# Antibody substitutions against a CSD domain-containing protein

The target is a CSD domain-containing protein: MPSYGMVKWFDGRKGFGFIEKEDGSGDVFVHFTDLVGDGYRSLQEGDKVKFEITNSPKGEKASQVERVL

The starting antibody Fv, with heavy (HC) and light (LC) chains each numbered sequentially: VH: QVQLQESGPGLVKPSETLSLTCTVSGGSISNSLWSWIRQPPGKGLEWIGYIYGPIFPIYNPSLKSRVTISVDTAKNQFSLNLNSVTAADTAVYYCARVGLEKIGGSKTITGIDVWGQGTPVTVSS VL: DIVMTQSPLSLPVTPGEPASMSCRSSQSLLDSNGFNFLDWYLQKPGQSPQLLIYLDRPANSGVSDRFSGSGSGTNFTLKISRVEAEDVGVYYCMQNGSEDLTFGPGTKVDIK

Backbone model:
Amino acid sequence: MPSYGMVKWFDGRKGFGFIEKEDGSGDVFVHFTDLVGDGYRSLQEGDKVKFEITNSPKGEKASQVERVL
Amino acid sequence: QVQLQESGPGLVKPSETLSLTCTVSGGSISNSLWSWIRQPPGKGLEWIGYIYGPIFPIYNPSLKSRVTISVDTAKNQFSLNLNSVTAADTAVYYCARVGLEKIGGSKTITGIDVWGQGTPVTVSS
Amino acid sequence: DIVMTQSPLSLPVTPGEPASMSCRSSQSLLDSNGFNFLDWYLQKPGQSPQLLIYLDRPANSGVSDRFSGSGSGTNFTLKISRVEAEDVGVYYCMQNGSEDLTFGPGTKVDIK
């Protein structure tokens, strides 16, 4: 089941940012390499996204991140 | 006015873990970036890592196998653990805030705008 | 990995005269909005570092207008228009253009 959220901020030069989860469970890390697509791999504050949550030794991160609407 | 104060032991034995805490006052630890920087005696500054609130740290690649940065939101503190220390880890350790500002319509990580006073740590038998 | 270099490593200065120092990065620090992600810090003797310049502008209104940054991309200069005794210390540049932060080795400024 995918998760949904809204991009809280994304630093396009550093290639990472954070998504506020729709369910109110907090924020999750996103790296540009985890964005779906083959073109411009960045996000903007306020983008609505769907994603999967994966775990890493450093904590939760978003994967398969895709803009919606 | 955010203020930062390092605390922890000044002497650590080789092969043990260096543990430091930074207490944040005058602002919330949530929704900001927090960093550790160190400076060996007579040498330059070395960035160790930063963390956004209690979420997902980014570490200096040269140290990442030994370092953990974490946040205690309830105490408004963030911490550094550096495992398996040697004499090369002797340094003054600074905690700091990394700026996050809206630039061109997007929030962008900026400079290290608030520094603690620094705490010396010696690694010695 | 972005490599940062600074020159000179030691800079003797005379009060009242101008001074300048260089910083170079192995990769461009210029972003698509025209800002250079290159910071300058001053560490006065016995003190913590302090941010002087970031994103091609002074850190705050307390930073003397005697300090100015110039350059772009990979080659940067910090200038002090009139050196004062309080300017003694080590000046570090830092790249902020990638997820890692990297300081240069520093330029130590001392009175002749």
């Amino acid at each position: 089941m995918p998760s949904y959220g809204m991009v809280k901020w994304f630093d396009g030069r550093k290639g990472f940012g954070f998504i506020e989860k729709e369910d109110g469970s907090g924020d999750v890390f996103v790296h540009f390499t985890d964005l779906v697509g083959d073109g411009y791999r960045s996000l903007q504050e306020g983008d609505k996204v769907k994603f999967e949550i994966t775990n890493s030794p450093k904590g939760e991160k978003a994967s398969q991140v895709e803009r919606v609407l | 006015q955010v203020q930062l104060q390092e605390s922890g032991p000044g002497l650590v034995k080789p092969s043990e873990t260096l543990s430091l805490t930074c207490t944040v006052s005058g602002g919330s630890i949530s929704n900001s970036l927090w960093s550790w920087i160190r400076q060996p005696p007579g040498k330059g500054l070395e960035w160790i890592g930063y963390i956004y609130g209690p979420i997902f740290p980014i570490y200096n690649p040269s140290l990442k196998s030994r370092v953990t940065i974490s946040v205690d939101t309830a105490k408004n503190q963030f911490s550094l653990n550096l495992n398996s220390v040697t004499a090369a880890d002797t340094a003054v350790y600074y905690c700091a805030r990394v700026g996050l500002e809206k630039i061109g319509g997007s929030k962008t990580i900026t400079g290290i705008d608030v520094w603690g006073q620094g705490t010396p740590v010696t690694v010695s038998s | 990995d972005i490599v940062m270099t600074q020159s000179p490593l030691s800079l003797p200065v005379t009060p009242g005269e101008p001074a300048s120092m260089s910083c170079r990065s192995s990769q461009s620090l210029l972003d698509s909005n025209g800002f250079n992600f290159l910071d300058w810090y001053l560490q006065k003797p016995g003190q913590s570092p302090q941010l002087l310049i970031y994103l091609d502008r002074p850190a705050n209104s307390g930073v003397s207008d005697r300090f100015s940054g110039s350059g772009s991309g990979t080659n940067f200069t910090l200038k002090i228009s009139r050196v004062e005794a309080e300017d003694v210390g080590v000046y570090y540049c830092m790249q902020n253009g990638s997820e890692d932060l990297t300081f240069g080795p520093g330029t130590k400024v001392d009175i002749k």

All structures and effects on binding described here are computed estimates, and none comes from a measurement.

Step 1. Changing HC proline 57 to arginine and LC aspartate 31 to arginine gives a large predicted loss. In the parent sequence, HC Pro57 in CDR-H2 rests against target Lys58 and hydrogen bonds to it through the backbone, while LC Asp31 in CDR-L1 meets target Arg13. The variant cannot be placed reliably on the target. Both substitutions put positive charge near positive charge, so repulsion is a plausible cause.

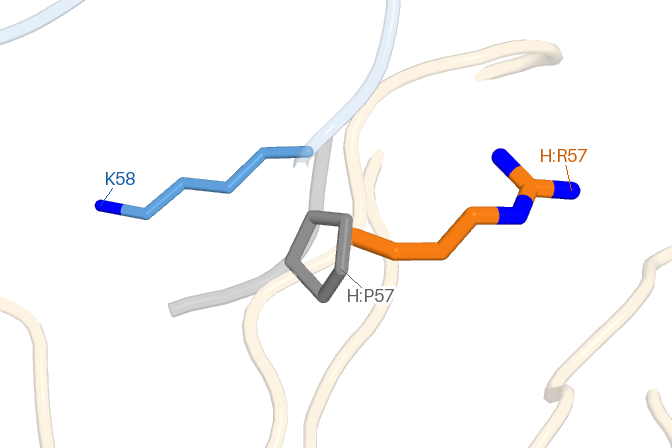
HC proline 57 to arginine beside target Lys58, with the old side chain gray, the new one orange and the target blue. In every panel, a dashed line is a polar contact in that particular model; the discussion ignores those that don't recur across predictions.

Step 2. HC isoleucine 109 to histidine, with LC glutamate 99 to aspartate, is predicted to impair binding severely. HC Ile109 in CDR-H3 lies against target Trp9, Lys14 and Phe16, and LC Glu99 in CDR-L3 also touches Phe16. No dependable bound structure emerges. A polar ring may suit this largely hydrophobic patch poorly, or the shorter acid may lose reach.

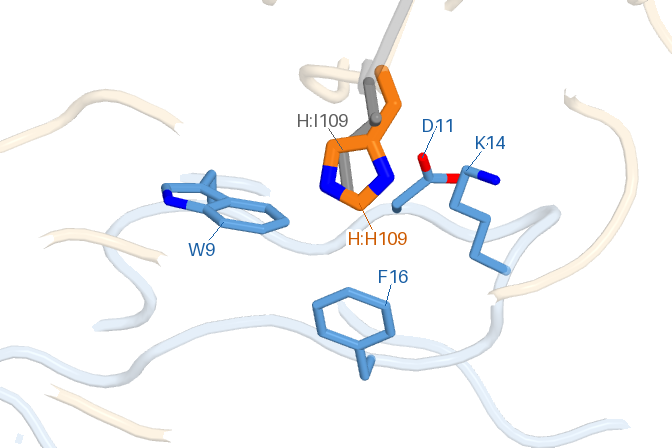
HC isoleucine 109 to histidine, with target Trp9, Asp11, Lys14 and Phe16.

Step 3. With HC tyrosine 52 to leucine, the modelled interaction gets much weaker. This CDR-H2 tyrosine contacts target Trp9 and Phe18 and hydrogen bonds to Trp9. Leucine reaches both rings but cannot form that bond, and CDR-L1 loses backbone bonds to target Arg13 as other contacts rearrange. Hydrophobic contact alone appears insufficient here.

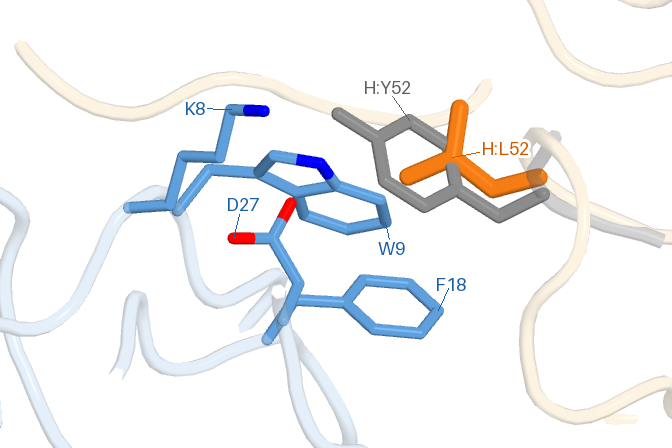
HC tyrosine 52 to leucine among target Lys8, Trp9, Phe18 and Asp27.

Step 4. LC phenylalanine 37 to tyrosine, together with LC leucine 101 to tryptophan, is predicted to be strongly deleterious. Either ring at position 37, in CDR-L1, lies against target Arg13, and either residue at 101, in CDR-L3, only grazes target Lys14. LC Asn96 loses a hydrogen bond to Lys14, perhaps because the bulky tryptophan disturbs its loop, but the contacts explain little of so large a drop.

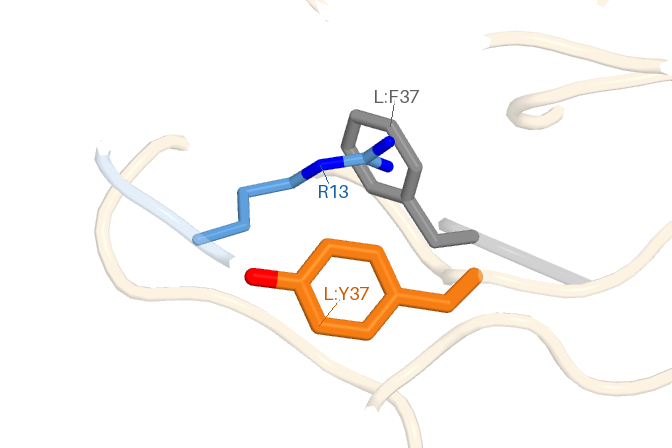
LC phenylalanine 37 to tyrosine next to target Arg13.

Step 5. HC proline 57 to aspartate produces a predicted loss. Aspartate forms a salt bridge with target Lys58, replacing proline's packing and backbone bond, while HC Tyr50 loses target Phe16 and neighboring contacts shift. Complementary charge is not enough, which suggests that the rigid proline helps shape CDR-H2.

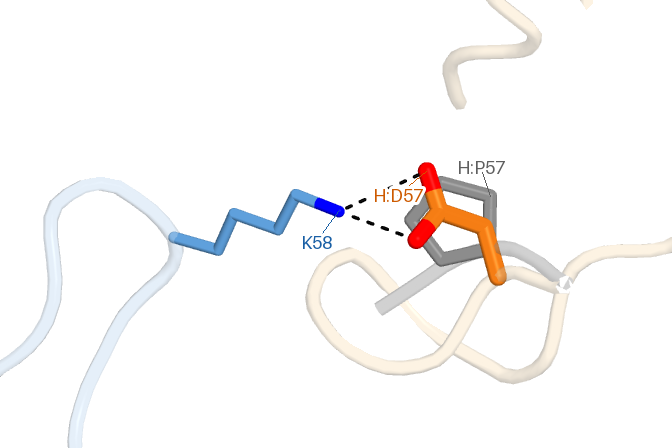
HC proline 57 to aspartate near target Lys58, with the old binder overlaid on the new pose.

Step 6. Pairing LC aspartate 31 to arginine with LC glutamate 99 to tryptophan makes the modelled interaction far weaker. The original residues touch target Arg13 and Phe16, respectively, and the variant has no trustworthy placement. Repulsion from Arg13 would fit both this result and step 1, although crowding by tryptophan is also possible.

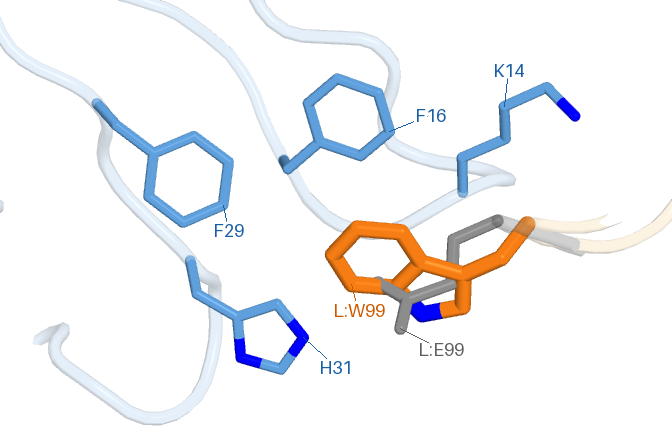
LC glutamate 99 to tryptophan, with target Lys14, Phe16, Phe29 and His31.

Step 7. HC lysine 102 to arginine and HC serine 106 to glutamine, both in CDR-H3, bring a predicted gain. Arginine preserves the salt bridge to target Glu45. Serine has no stable contact, whereas the longer glutamine brushes target Phe10, Leu43, Gln44 and Glu45. HC Phe56 also picks up target Phe18. Neither substitution can be credited alone, and both enter the parent sequence.

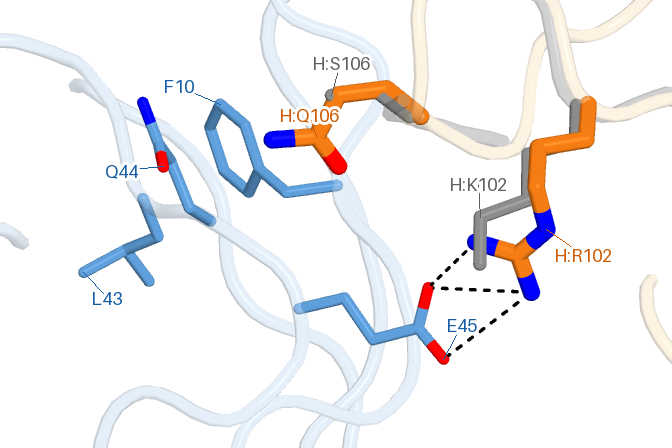
HC serine 106 to glutamine and lysine 102 to arginine, with target Phe10, Leu43, Gln44 and Glu45.

Step 8. A large predicted loss follows HC phenylalanine 56 to glutamate with LC glycine 97 to glutamate. HC Phe56 in CDR-H2 spans target Phe18, Phe29, Lys58 and Gly59. Glutamate keeps Phe29 and forms a salt bridge with Lys58, but gives up Phe18 and Gly59. LC position 97, in CDR-L3, stays marginal near target Arg13. The charge pair probably cannot replace the ring's broad contact.

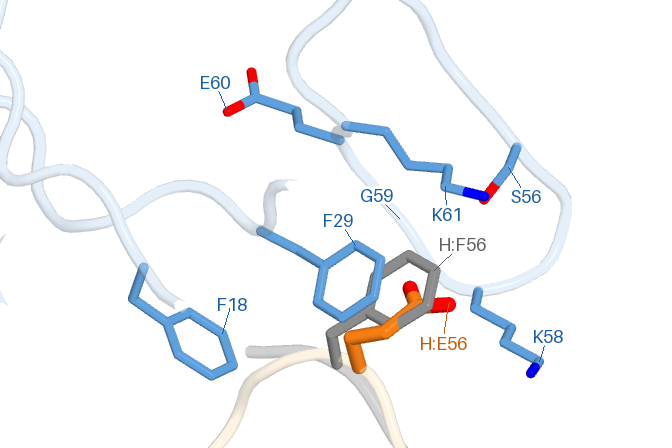
HC phenylalanine 56 to glutamate, with target Phe18, Phe29, Lys58 and Gly59.

Step 9. HC tyrosine 50 to glycine, alongside LC glutamate 99 to leucine, is predicted to impair binding greatly. Both original residues contact target Phe16. Leucine still does, but glycine has no side chain to offer, and HC Pro57 loses its backbone bond to target Lys58. Removing the tyrosine may leave a gap and loosen CDR-H2, which new bonds to target Arg13 and Lys14 do not offset.

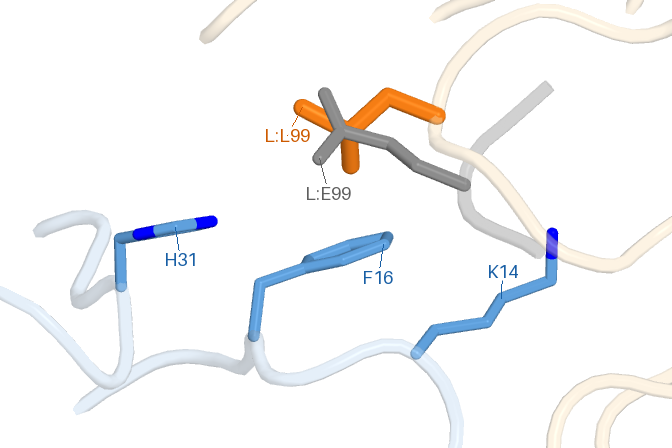
LC glutamate 99 to leucine, with target Lys14, Phe16 and His31.

Step 10. With LC phenylalanine 37 to tryptophan, the modelled interaction gets stronger. Both rings sit against target Arg13. The larger indole could offer arginine a better cation–π surface, though the contacts themselves show no change. Tryptophan joins the parent sequence.

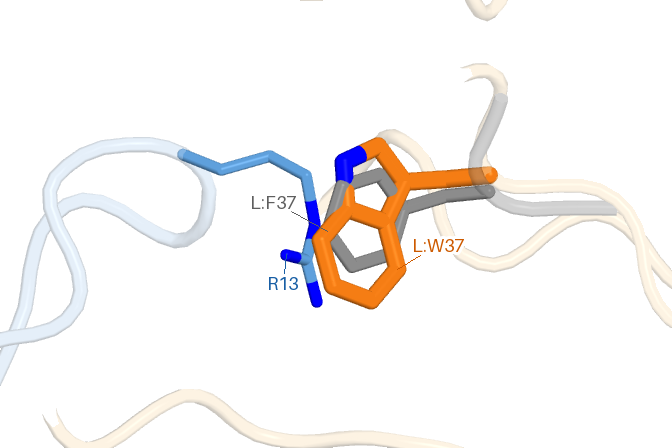
LC phenylalanine 37 to tryptophan beside target Arg13.

Step 11. HC asparagine 31 to tyrosine and HC phenylalanine 56 to leucine are together predicted to be highly deleterious. In CDR-H1, asparagine's hydrogen bond to target Lys8 gives way to a glancing contact. Leucine retains only target Phe29 of the ring's partners, and nearby HC Ile55, Ile58 and Tyr59 lose contacts too. As in step 8, a missing aromatic ring may be responsible, although the lost bond could contribute.

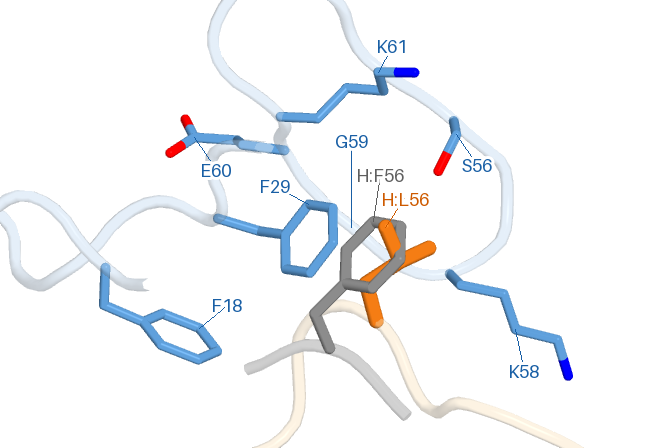
HC phenylalanine 56 to leucine, with target Phe18, Phe29, Lys58 and Gly59.

Step 12. Combining HC tyrosine 52 to tryptophan with HC proline 57 to isoleucine gives a large predicted loss. Tryptophan still meets target Trp9 and Phe18, but hydrogen bonds to target Asp27 instead of Trp9. Isoleucine loses the backbone bond to target Lys58 and hardly reaches it. Both positions seem to need a particular geometry, and their effects cannot be separated here.

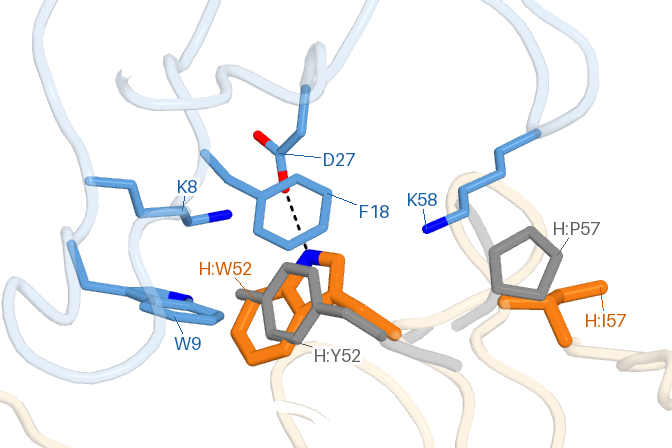
HC tyrosine 52 to tryptophan and proline 57 to isoleucine, with target Trp9, Phe18, Asp27 and Lys58.

Step 13. HC isoleucine 55 to tyrosine, with HC threonine 108 to leucine, is predicted to improve binding. In CDR-H2, tyrosine keeps isoleucine's contacts with target Phe18 and Asp27, extends to Gly26 and hydrogen bonds to the Asp27 backbone. In CDR-H3, leucine settles against target Asp11, which threonine only skims. Either added contact could account for the gain, and the parent sequence takes both substitutions.

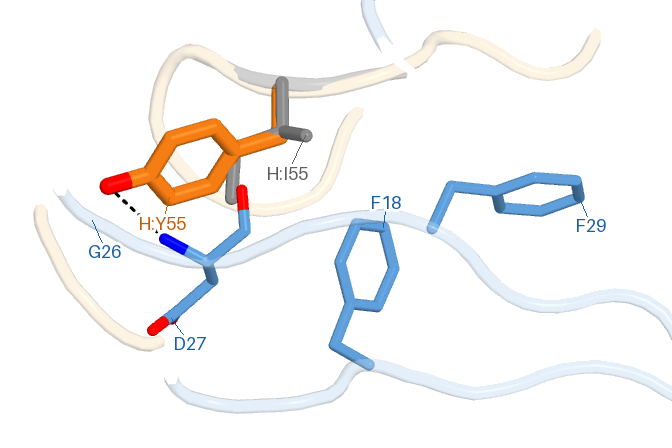
HC isoleucine 55 to tyrosine, with target Phe18, Gly26, Asp27 and Phe29.

Step 14. HC phenylalanine 56 to tyrosine plus HC arginine 102 to leucine is predicted to be neutral. Tyrosine preserves the ring's contacts with target Phe18, Phe29, Lys58, Gly59 and Lys61. Leucine abandons the salt bridge to target Glu45, so that bridge may matter little, unless the tyrosine compensates. The parent sequence stays unchanged.

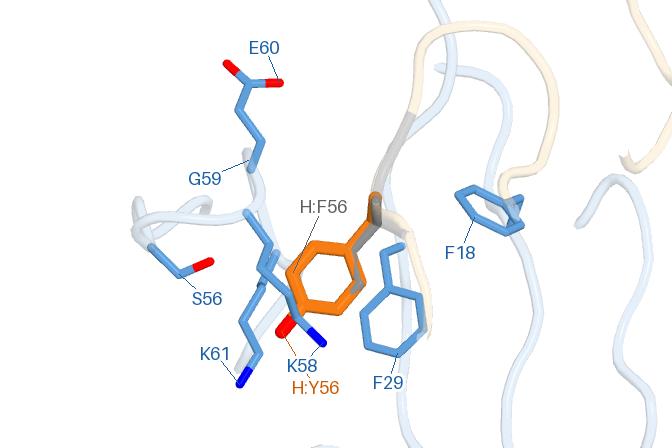
HC phenylalanine 56 to tyrosine, with target Phe18, Phe29, Lys58, Gly59 and Lys61.

Step 15. The modelled interaction weakens with HC leucine 100 to phenylalanine and LC asparagine 96 to threonine. Phenylalanine, in CDR-H3, keeps contact with target Trp9, but HC Lys107 loses it. In CDR-L3, asparagine's side-chain bond to target Lys14 and backbone bond to Arg13 give way to a backbone bond to Lys14. Crowding around Trp9 or poorer hydrogen bonding could be the cause.

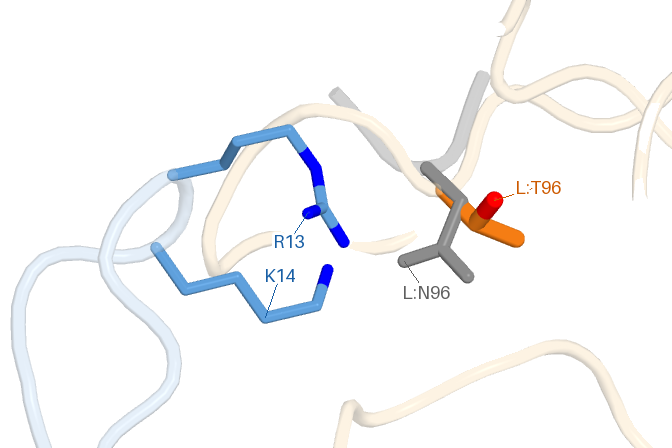
LC asparagine 96 to threonine near target Arg13 and Lys14.

Step 16. LC tryptophan 37 to glutamine leaves predicted binding about the same. Glutamine makes only faint contact with target Arg13, and the backbone bond from LC Asn96 moves from Arg13 to Lys14. A ring thus seems dispensable, which casts doubt on a simple cation–π explanation for step 10. The parent sequence retains tryptophan.

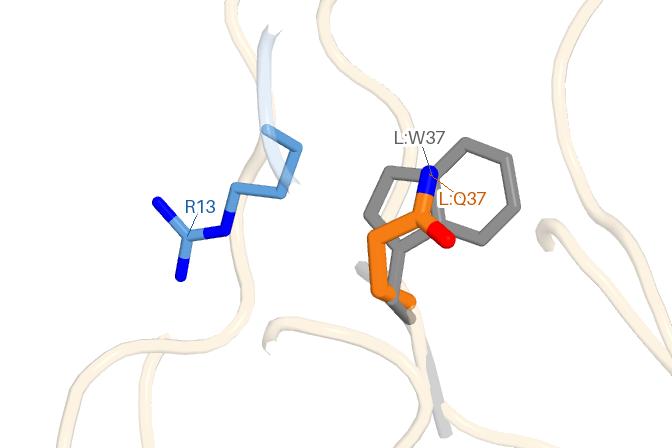
LC tryptophan 37 to glutamine beside target Arg13.

Step 17. HC tyrosine 52 to valine and HC lysine 107 to histidine cause a large predicted loss. Histidine, in CDR-H3, keeps target Trp9 and adds a hydrogen bond to Glu45. Valine touches target Trp9, Phe16 and Phe18 but lacks the bond to Trp9, and HC Tyr55 comes away from target Gly26 and Asp27. Given step 3, the missing tyrosine is the likelier cause.

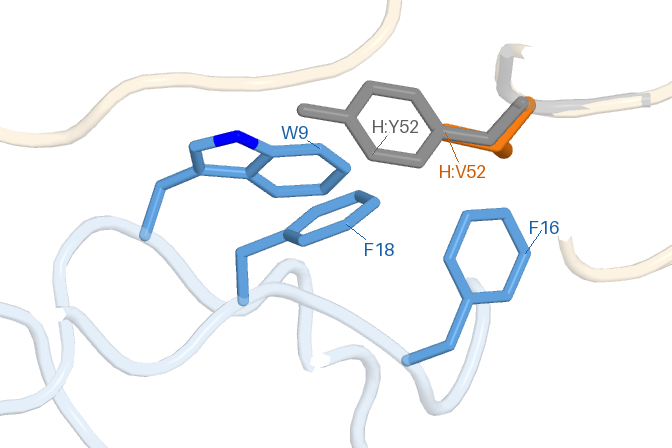
HC tyrosine 52 to valine, with target Trp9, Phe16 and Phe18 and the old binder overlaid on the new pose.

Step 18. LC glycine 97 to alanine is predicted to be neutral. Both residues only brush target Arg13, so there appears to be room for a methyl group but little for it to do. Glycine stays.

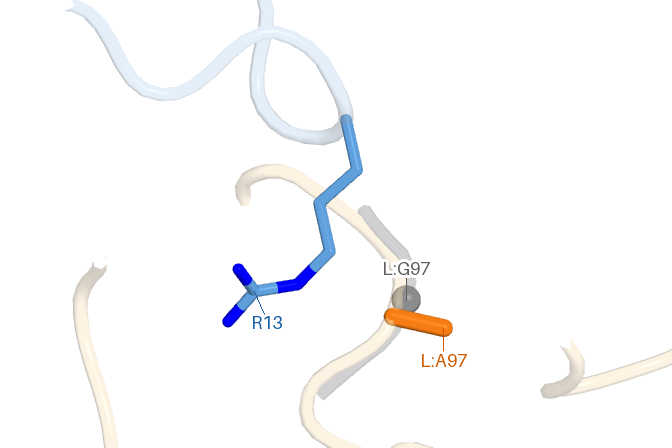
LC glycine 97 to alanine near target Arg13.

The best design is the one from step 13, carrying HC Tyr55, Arg102, Gln106 and Leu108 and LC Trp37. Its interface is confidently modelled, and it is predicted to bind far better than the starting design.

Its sequence is: VH: QVQLQESGPGLVKPSETLSLTCTVSGGSISNSLWSWIRQPPGKGLEWIGYIYGPYFPIYNPSLKSRVTISVDTAKNQFSLNLNSVTAADTAVYYCARVGLERIGGQKLITGIDVWGQGTPVTVSS VL: DIVMTQSPLSLPVTPGEPASMSCRSSQSLLDSNGFNWLDWYLQKPGQSPQLLIYLDRPANSGVSDRFSGSGSGTNFTLKISRVEAEDVGVYYCMQNGSEDLTFGPGTKVDIK

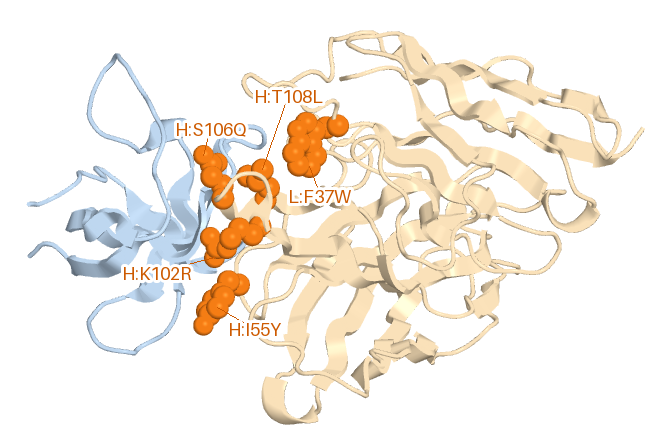
The final complex, with the target pale blue, the binder pale orange and side chains that differ from the start as orange spheres.

Against this target, the predictions favor covering the aromatic surface of Trp9, Phe16, Phe18 and Phe29 with rings and hydrophobic side chains, supported by well-placed hydrogen bonds. CDR-H2 carries much of this. They favor tyrosine at HC 52 for its bond to target Trp9, phenylalanine or tyrosine at HC 56, and proline at HC 57 beside target Lys58. Tyrosine at HC 55 and leucine at HC 108 are favored as a pair, as are arginine at HC 102 and glutamine at HC 106.

HC Tyr50 and Ile109 on target Phe16, and the hydrogen-bonding asparagines at HC 31 and LC 96, also look worth keeping, though each is only changed alongside another residue. Near target Arg13, LC 37 does better with tryptophan than phenylalanine but also accepts glutamine. The predictions argue against placing arginine near target Arg13 or Lys58, removing the central rings, and trading close packing for a salt bridge to Lys58.